# Mutation rounds on a minibinder for a bacterial nucleotidyl transferase domain protein

The target was a bacterial polymerase nucleotidyl transferase domain-containing protein.

Target sequence: MPDILTIKNIVEPIARLYGVKRLYLFGSYAKGTADEKSDIDLLVEKGKPMSLLKLSGMRQMVEEALNISVDLVTTTGIEEEFQREIEGTEILLYEE

Starting binder sequence: MIRSPMQYMEKMIKRGDSAKEVRDAMIEMVEELMGILLEAGGDPGKIEAKKRALIAMSKRLVPDDATKDDKLRALEELERSVKAFLAQ

Computed backbone of the complex, before any changes:
């Protein structure tokens, strides 16, 4: 399982390529509780609108680069319950 | 062309995204794909007709009370219908 620095180094150029505003790690990898079945959970803050095709392409590129299942979520889709689940454990990986 | 957005929407369903979120994503994918086909010189009449049919299908197959299994089945049907259209 990659450490956070490895994840950051791999996803940073991809985030830049897709023009996102910020990219955060959350979930089990951010909390240090990940196992071999865990997804890498990423939260995207969009700078400009990103289509579904763009978002899905970014997810696939990160997944291929890390060889770990990736779940990509946008900040515009965040519900109040989801915010409580993160509880400030998110880790900033990239900022434009 | 459509494998990546299908995988993205499958993740939405598995993590528990609402019927509305899933349906909106399906419709957005259809609209963007049909726009790409139009820019590539596809037949505007056929593209518009197929776009409307796929949007109607998305709304029919993913009502607000759709279960997780309903959503997964709907996504499979959308993929099948899009692939058949692209093969023409």
């Amino acid at each position: 399982m990659p450490d956070i620095l490895t994840i950051k180094n791999i996803v940073e150029p991809i985030a830049r390529l897709y023009g996102v505003k910020r990219l955060y790690l959350f979930g089990s990898y951010a909390k240090g509780t990940a196992d071999e079945k865990s997804d890498i959970d990423l939260l995207v803050e969009k700078g400009k609108p990103m289509s579904l095709l763009k978002l899905s392409g970014m997810r696939q590129m990160v997944e291929e680069a890390l060889n770990i299942s990736v779940d990509l979520v946008t900040t515009t889709g965040i519900e109040e319950e989801f915010q409580r689940e993160i509880e400030g454990t998110e880790i900033l990986l990239y900022e434009e | 062309m459509i494998r990546s957005p299908m995988q993205y929407m499958e993740k939405m369903i598995k993590r528990g995204d609402s019927a509305k979120e899933v349906r909106d994503a399906m419709i957005e994918m259809v609209e963007e794909l049909m726009g790409i086909l139009l820019e590539a010189g596809g037949d505007p009449g056929k593209i518009e007709a197929k776009k409307r049919a796929l949007i109607a299908m998305s709304k029919r197959l993913v009502p607000d009370d759709a279960t997780k299994d309903d959503k997964l089945r709907a996504l499979e049907e959308l993929e099948r219908s899009v692939k058949a259209f692209l093969a023409q």

All structures here were computed, and every gain or loss in binding was predicted from a modelled interface, not measured.

## Round 1: K11Y

Binder K11, on helix 1, formed a salt bridge with target D39, hydrogen-bonded to S69, touched D71 and lay near the like-charged R59. Tyrosine brought a large predicted loss, and the starting design remained the parent sequence. The variant could not be placed reliably on the target. A neutral side chain probably could not replace lysine's pairing with target D39.

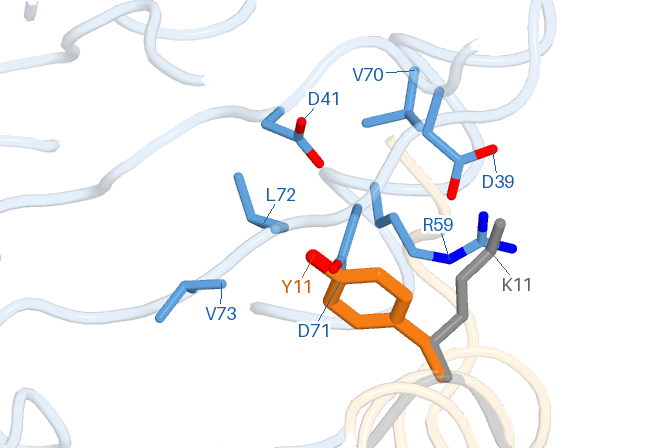
K11Y laid onto the parent's pose, with the old side chain in gray, the new one in orange and target residues, including D39, R59 and D71, in blue. Each close-up shows one of several predicted models, with close polar atoms joined by dashes; the text follows the consensus of the predictions, so the two can differ.

## Round 2: E32W

On helix 2, binder E32 hydrogen-bonded to target S51 and the backbone of L53, and also leaned against that leucine. The predicted loss was large, and the mutation was dropped. No dependable bound arrangement emerged. A carboxylate can accept hydrogen bonds from exposed backbone amides at the start of a helix, a role that tryptophan presumably could not fill.

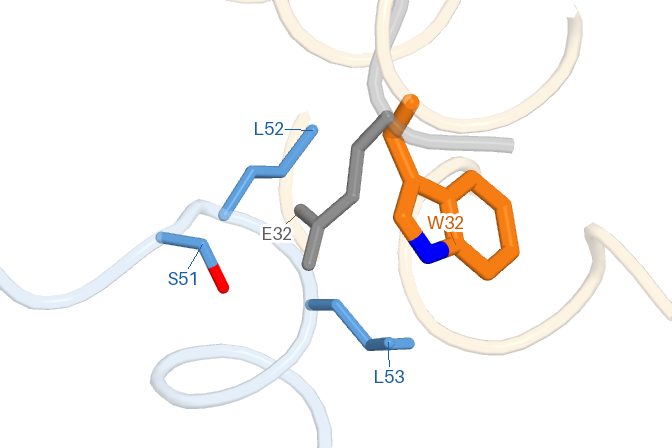
E32W beside target S51, L52 and L53.

## Round 3: P5N and Y8V

Both mutations fell on binder helix 1. P5 rested on target L53 and S56, while Y8 lay against target L52, L55, S56, R59 and L72 and hydrogen-bonded to the L72 backbone. Together they caused a large predicted loss, and neither was kept. The binder's position became uncertain. Valine may have been too short to fill the tyrosine site, and asparagine too polar for target L53, but their effects could not be separated.

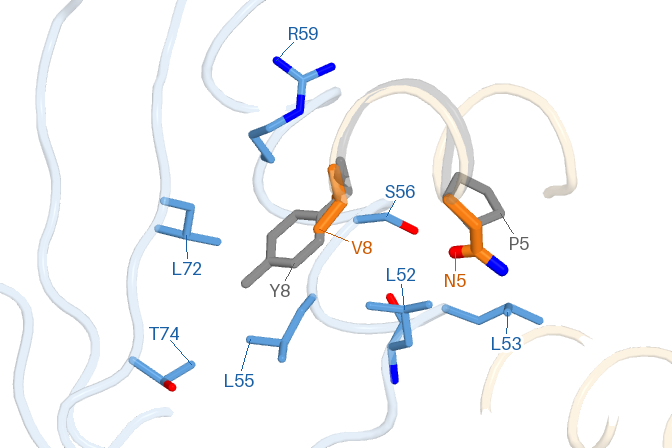
P5N and Y8V laid onto the parent's pose, with target L52, L53, L55, S56, R59 and L72.

## Round 4: S4T

Binder S4, at the start of helix 1, touched target S56 and hydrogen-bonded to its side chain and backbone, as well as to Q60. Threonine gave a large predicted loss and was set aside. The model offered no trustworthy contacts to inspect. Since threonine retains a hydroxyl, the likelier problem was shape, with its extra methyl group fitting poorly so close to the target helix.

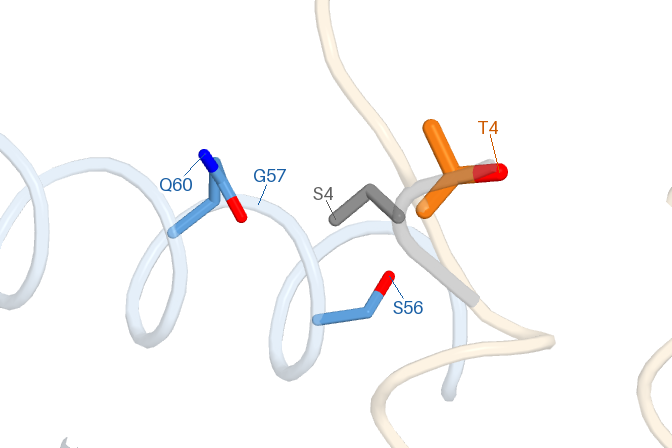
S4T next to target S56, G57 and Q60.

## Round 5: K11F

Phenylalanine replaced the helix 1 lysine that paired with target D39 and contacted S69 and D71. A large predicted loss followed, leaving the parent sequence unchanged. The complex was too uncertain to interpret. Rings with and without a hydroxyl had now fared alike, suggesting that this partly acidic patch favored a flexible, positive side chain.

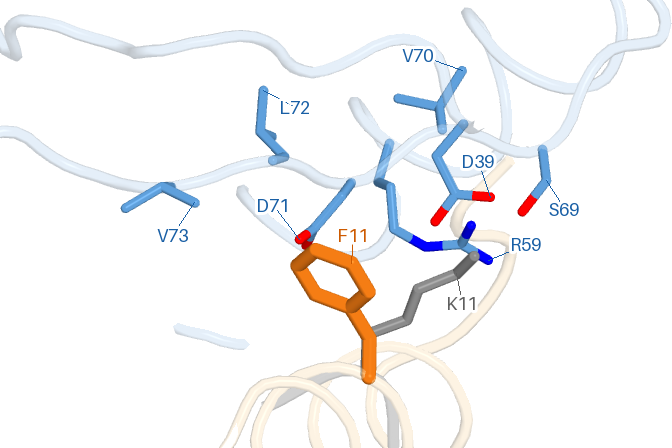
K11F overlaid on the parent's pose, near target D39, R59, S69 and D71.

## Round 6: M29F

Binder M29, on helix 2, touched target L52. The mutation produced a predicted gain and entered the parent sequence. F29 kept the contact with target L52 and reached L53 too, although binder A25 no longer touched target L52. The broad, nonpolar ring probably covered the neighboring leucines better than the slender methionine had.

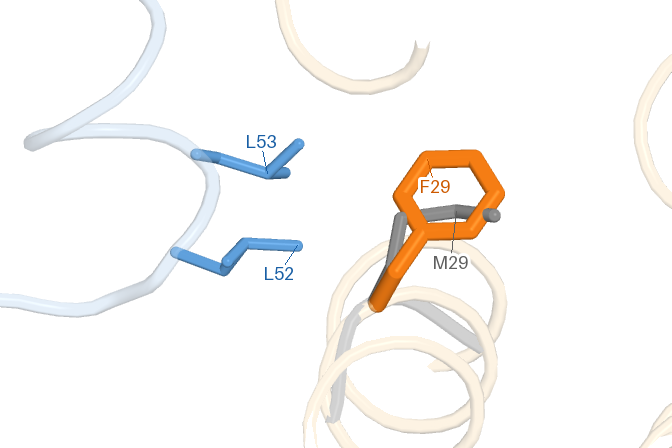
M29F with target L52 and L53.

## Round 7: Y8Q and E32M

Binder Y8 sat among target L52, L55, S56, R59 and L72, bonding to the L72 backbone, and binder E32 hydrogen-bonded to target S51 and the L53 backbone. Against the new parent sequence, the pair showed a large predicted loss and was discarded. No convincing complex was obtained. Glutamine removed an aromatic surface and methionine removed a carboxylate, and either or both could have been responsible.

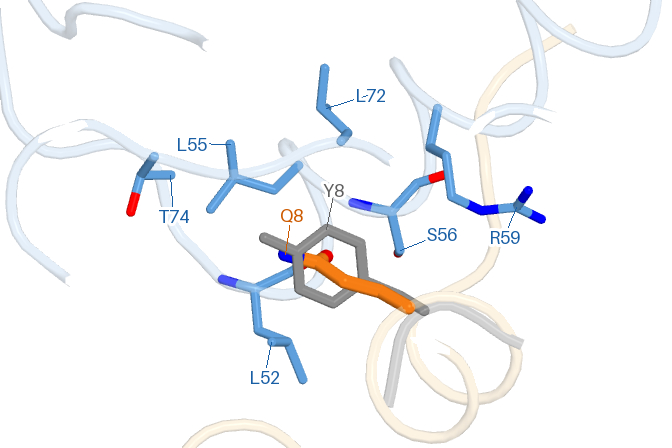
Y8Q laid onto the parent's pose, among target L52, L55, S56, R59 and L72.

## Round 8: Y8W

This mutation enlarged the helix 1 ring that lay between the target's L52 to R59 helical stretch and strand residue L72. The result was a large predicted loss, so tyrosine stayed. The variant had no well-defined placement. Tryptophan may have been too wide for the space, and it could not offer a hydroxyl to the target L72 backbone.

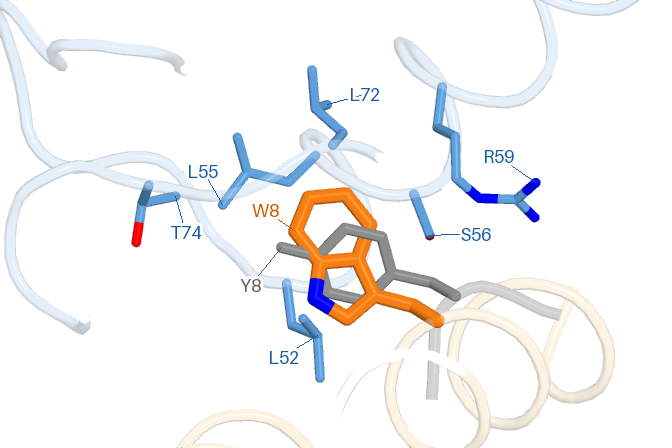
Y8W with target L52, L55, S56, R59, L72 and T74.

## Round 9: E21V

Binder E21, on helix 2, lay close to another negative residue, target E79. Valine yielded a predicted gain and joined F29 in the parent sequence. V21 only grazed target E79, and elsewhere binder S4 lost its close packing against target S56. With so little new contact, the benefit most likely came from relieving charge repulsion.

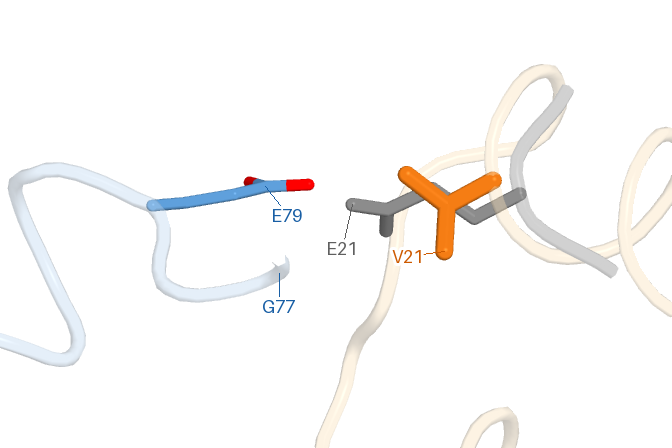
E21V near target G77 and E79.

## Round 10: Y8F

In the updated parent sequence, binder Y8 still touched target L52, L55, S56, R59 and L72, though this model lacked its hydrogen bond to the L72 backbone. Removing the hydroxyl led to a predicted loss, and the mutation was not kept. F8 touched the same target residues, so the contacts did not explain the result. The backbone bond seen in earlier models hinted that the hydroxyl might still have mattered.

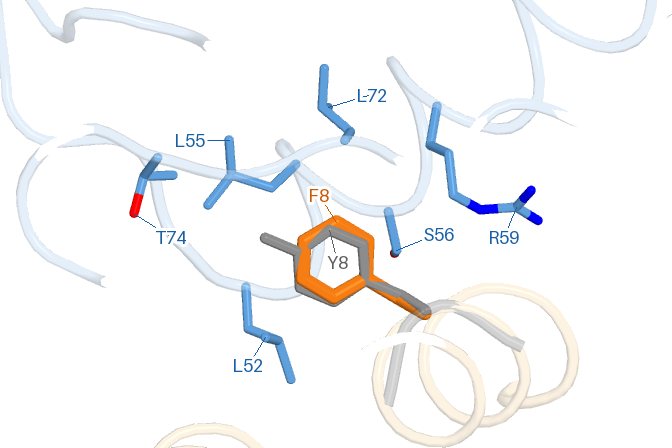
Y8F among target L52, L55, S56, R59 and L72.

## Round 11: M9R

Binder M9, on helix 1, rested against target L52. Arginine was rejected after a large predicted loss. Its contacts could not be assigned with confidence. Binder Y8, E28 and F29 also gathered around target L52, and a charged group was probably costly to tuck into this spot beside the leucine.

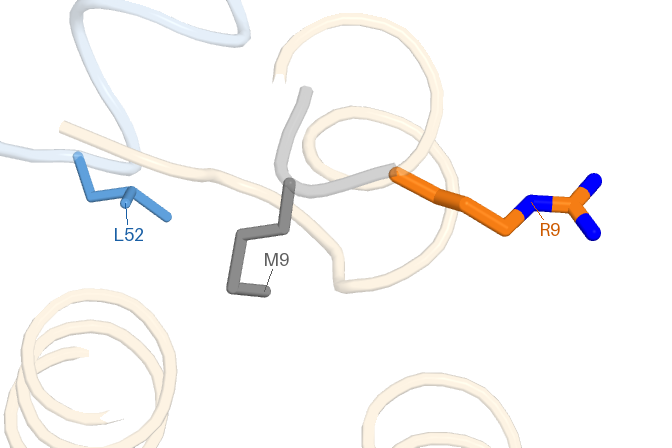
M9R overlaid on the parent's pose, beside target L52.

## Round 12: K11I

Binder K11 now lay against target R59, V70 and D71, while keeping its salt bridge to D39 and hydrogen bond to S69. With isoleucine the predicted loss was large, and lysine was retained. The model settled on no reliable binding mode. Like tyrosine and phenylalanine, isoleucine removed the like charge near target R59, but losing lysine's polar partners apparently outweighed any relief.

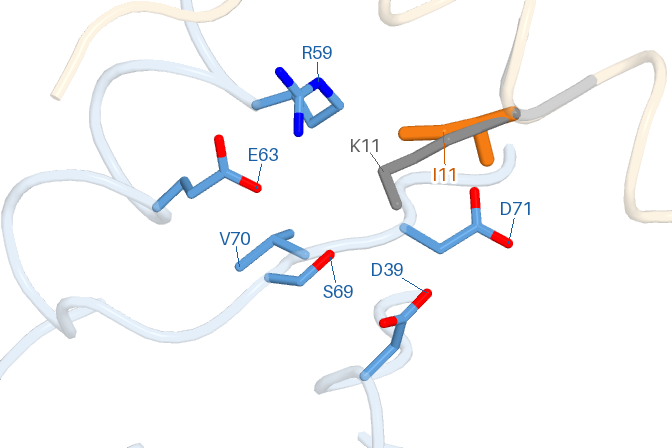
K11I laid onto the parent's pose, with target D39, R59, S69, V70 and D71.

## Round 13: Y8W

Tryptophan was tried again, now with V21 in the binder, in place of the tyrosine touching target L52, L55, S56, R59 and L72. It gave a large predicted loss and was dropped. The binder's placement was again unresolved. Removing a charge on helix 2 had presumably done nothing to make room for a larger ring here.

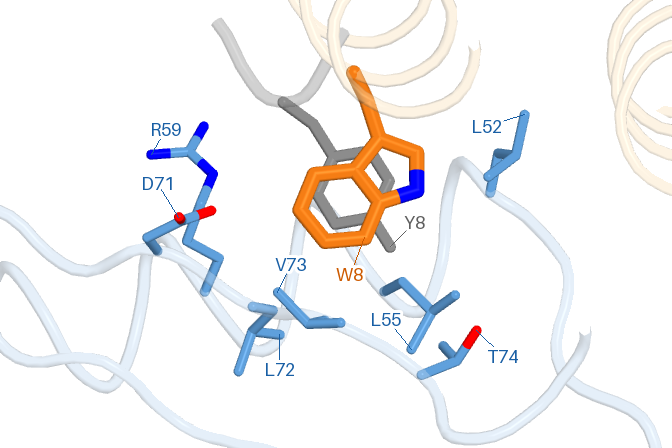
Y8W near target L52, L55, R59, D71, L72 and V73.

## Round 14: R15K

Binder R15, on helix 1, formed a salt bridge with target D71 and lay against V73. Lysine caused a large predicted loss, so the parent sequence kept arginine. There was no credible complex from which to read new contacts. Positive charge alone seemed insufficient, perhaps because arginine's longer reach and flat guanidinium group let it engage the aspartate and valine together.

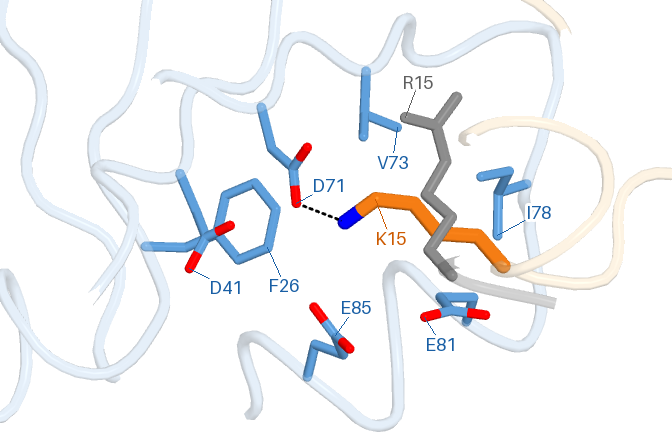
R15K with target residues including D41, D71 and V73.

## Round 15: F29H

Binder F29 covered target L52 and L53 from helix 2. Exchanging it for histidine brought a large predicted loss, and phenylalanine stayed. The modelled orientation became unreliable. Both methionine and phenylalanine had supported an interface here, so the leucines appeared to need a hydrophobic partner, which the smaller, polar ring supplied poorly.

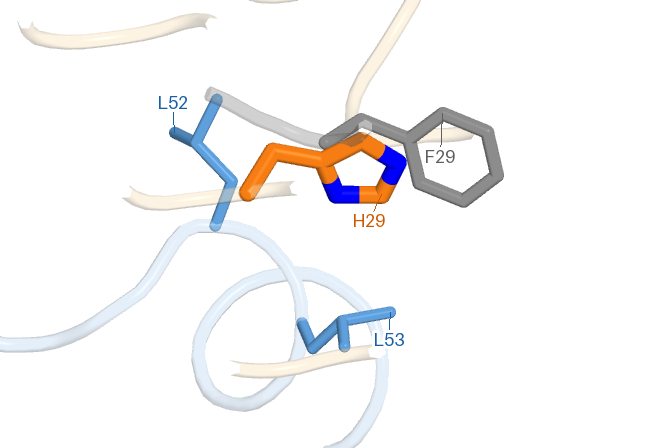
F29H beside target L52 and L53.

## Round 16: S4P and K83Q

Binder S4 hydrogen-bonded to target Q60 and the S56 backbone, whereas binder K83, on helix 4, had no persistent contact with the target. The pair gave a predicted gain, and both were carried forward. P4 nestled against target S56 and Q60 without serine's hydrogen bonds, and Q83 made no lasting contact either.

Proline often suits the start of a helix, where its ring may have stiffened the backbone while fitting the target better than threonine's branch. Its location made S4P the more plausible contributor, but neither mutation was tested alone.

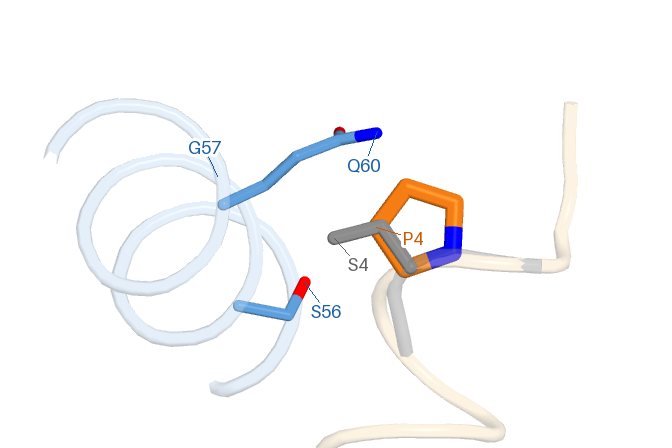
S4P next to target S56, G57 and Q60.

## The resulting design

The best design carried S4P, E21V, M29F and K83Q. It showed a large predicted gain over the start, with a confidently modelled interface.

Final binder sequence: MIRPPMQYMEKMIKRGDSAKVVRDAMIEFVEELMGILLEAGGDPGKIEAKKRALIAMSKRLVPDDATKDDKLRALEELERSVQAFLAQ

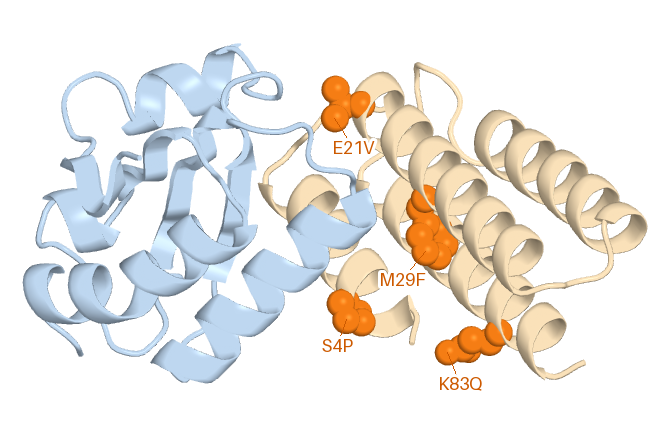
The whole final complex, with the target in pale blue, the binder in pale orange and the side chains that differ from the start as orange spheres.

## What the predictions favored against this target

On binder helix 1, the predictions favored tyrosine at position 8, lying between the target's helix and strand and hydrogen-bonding to the L72 backbone in the final model. They also favored lysine at 11 for target D39 and S69, and arginine at 15 for target D71 and V73. Proline suited position 4, though it was only seen alongside K83Q.

Around target L52 and L53, the preferred binder side chains were hydrophobic methionine at 9 and phenylalanine at 29, with glutamate at 32 bonding to target S51 and the L53 backbone. Binder P5, Q7 and E28 also contacted the target, and binder S18 hydrogen-bonded to target E79 in the final model, but their individual contributions were not tested.

The predictions argued against an acidic residue at binder position 21 facing target E79, bulky neutral residues at 11, arginine at 9, histidine at 29 and tryptophan at 8 or 32. Even the conservative S4T, Y8F and R15K were predicted losses, suggesting that this surface was sensitive to a side chain's exact shape as well as its chemical class.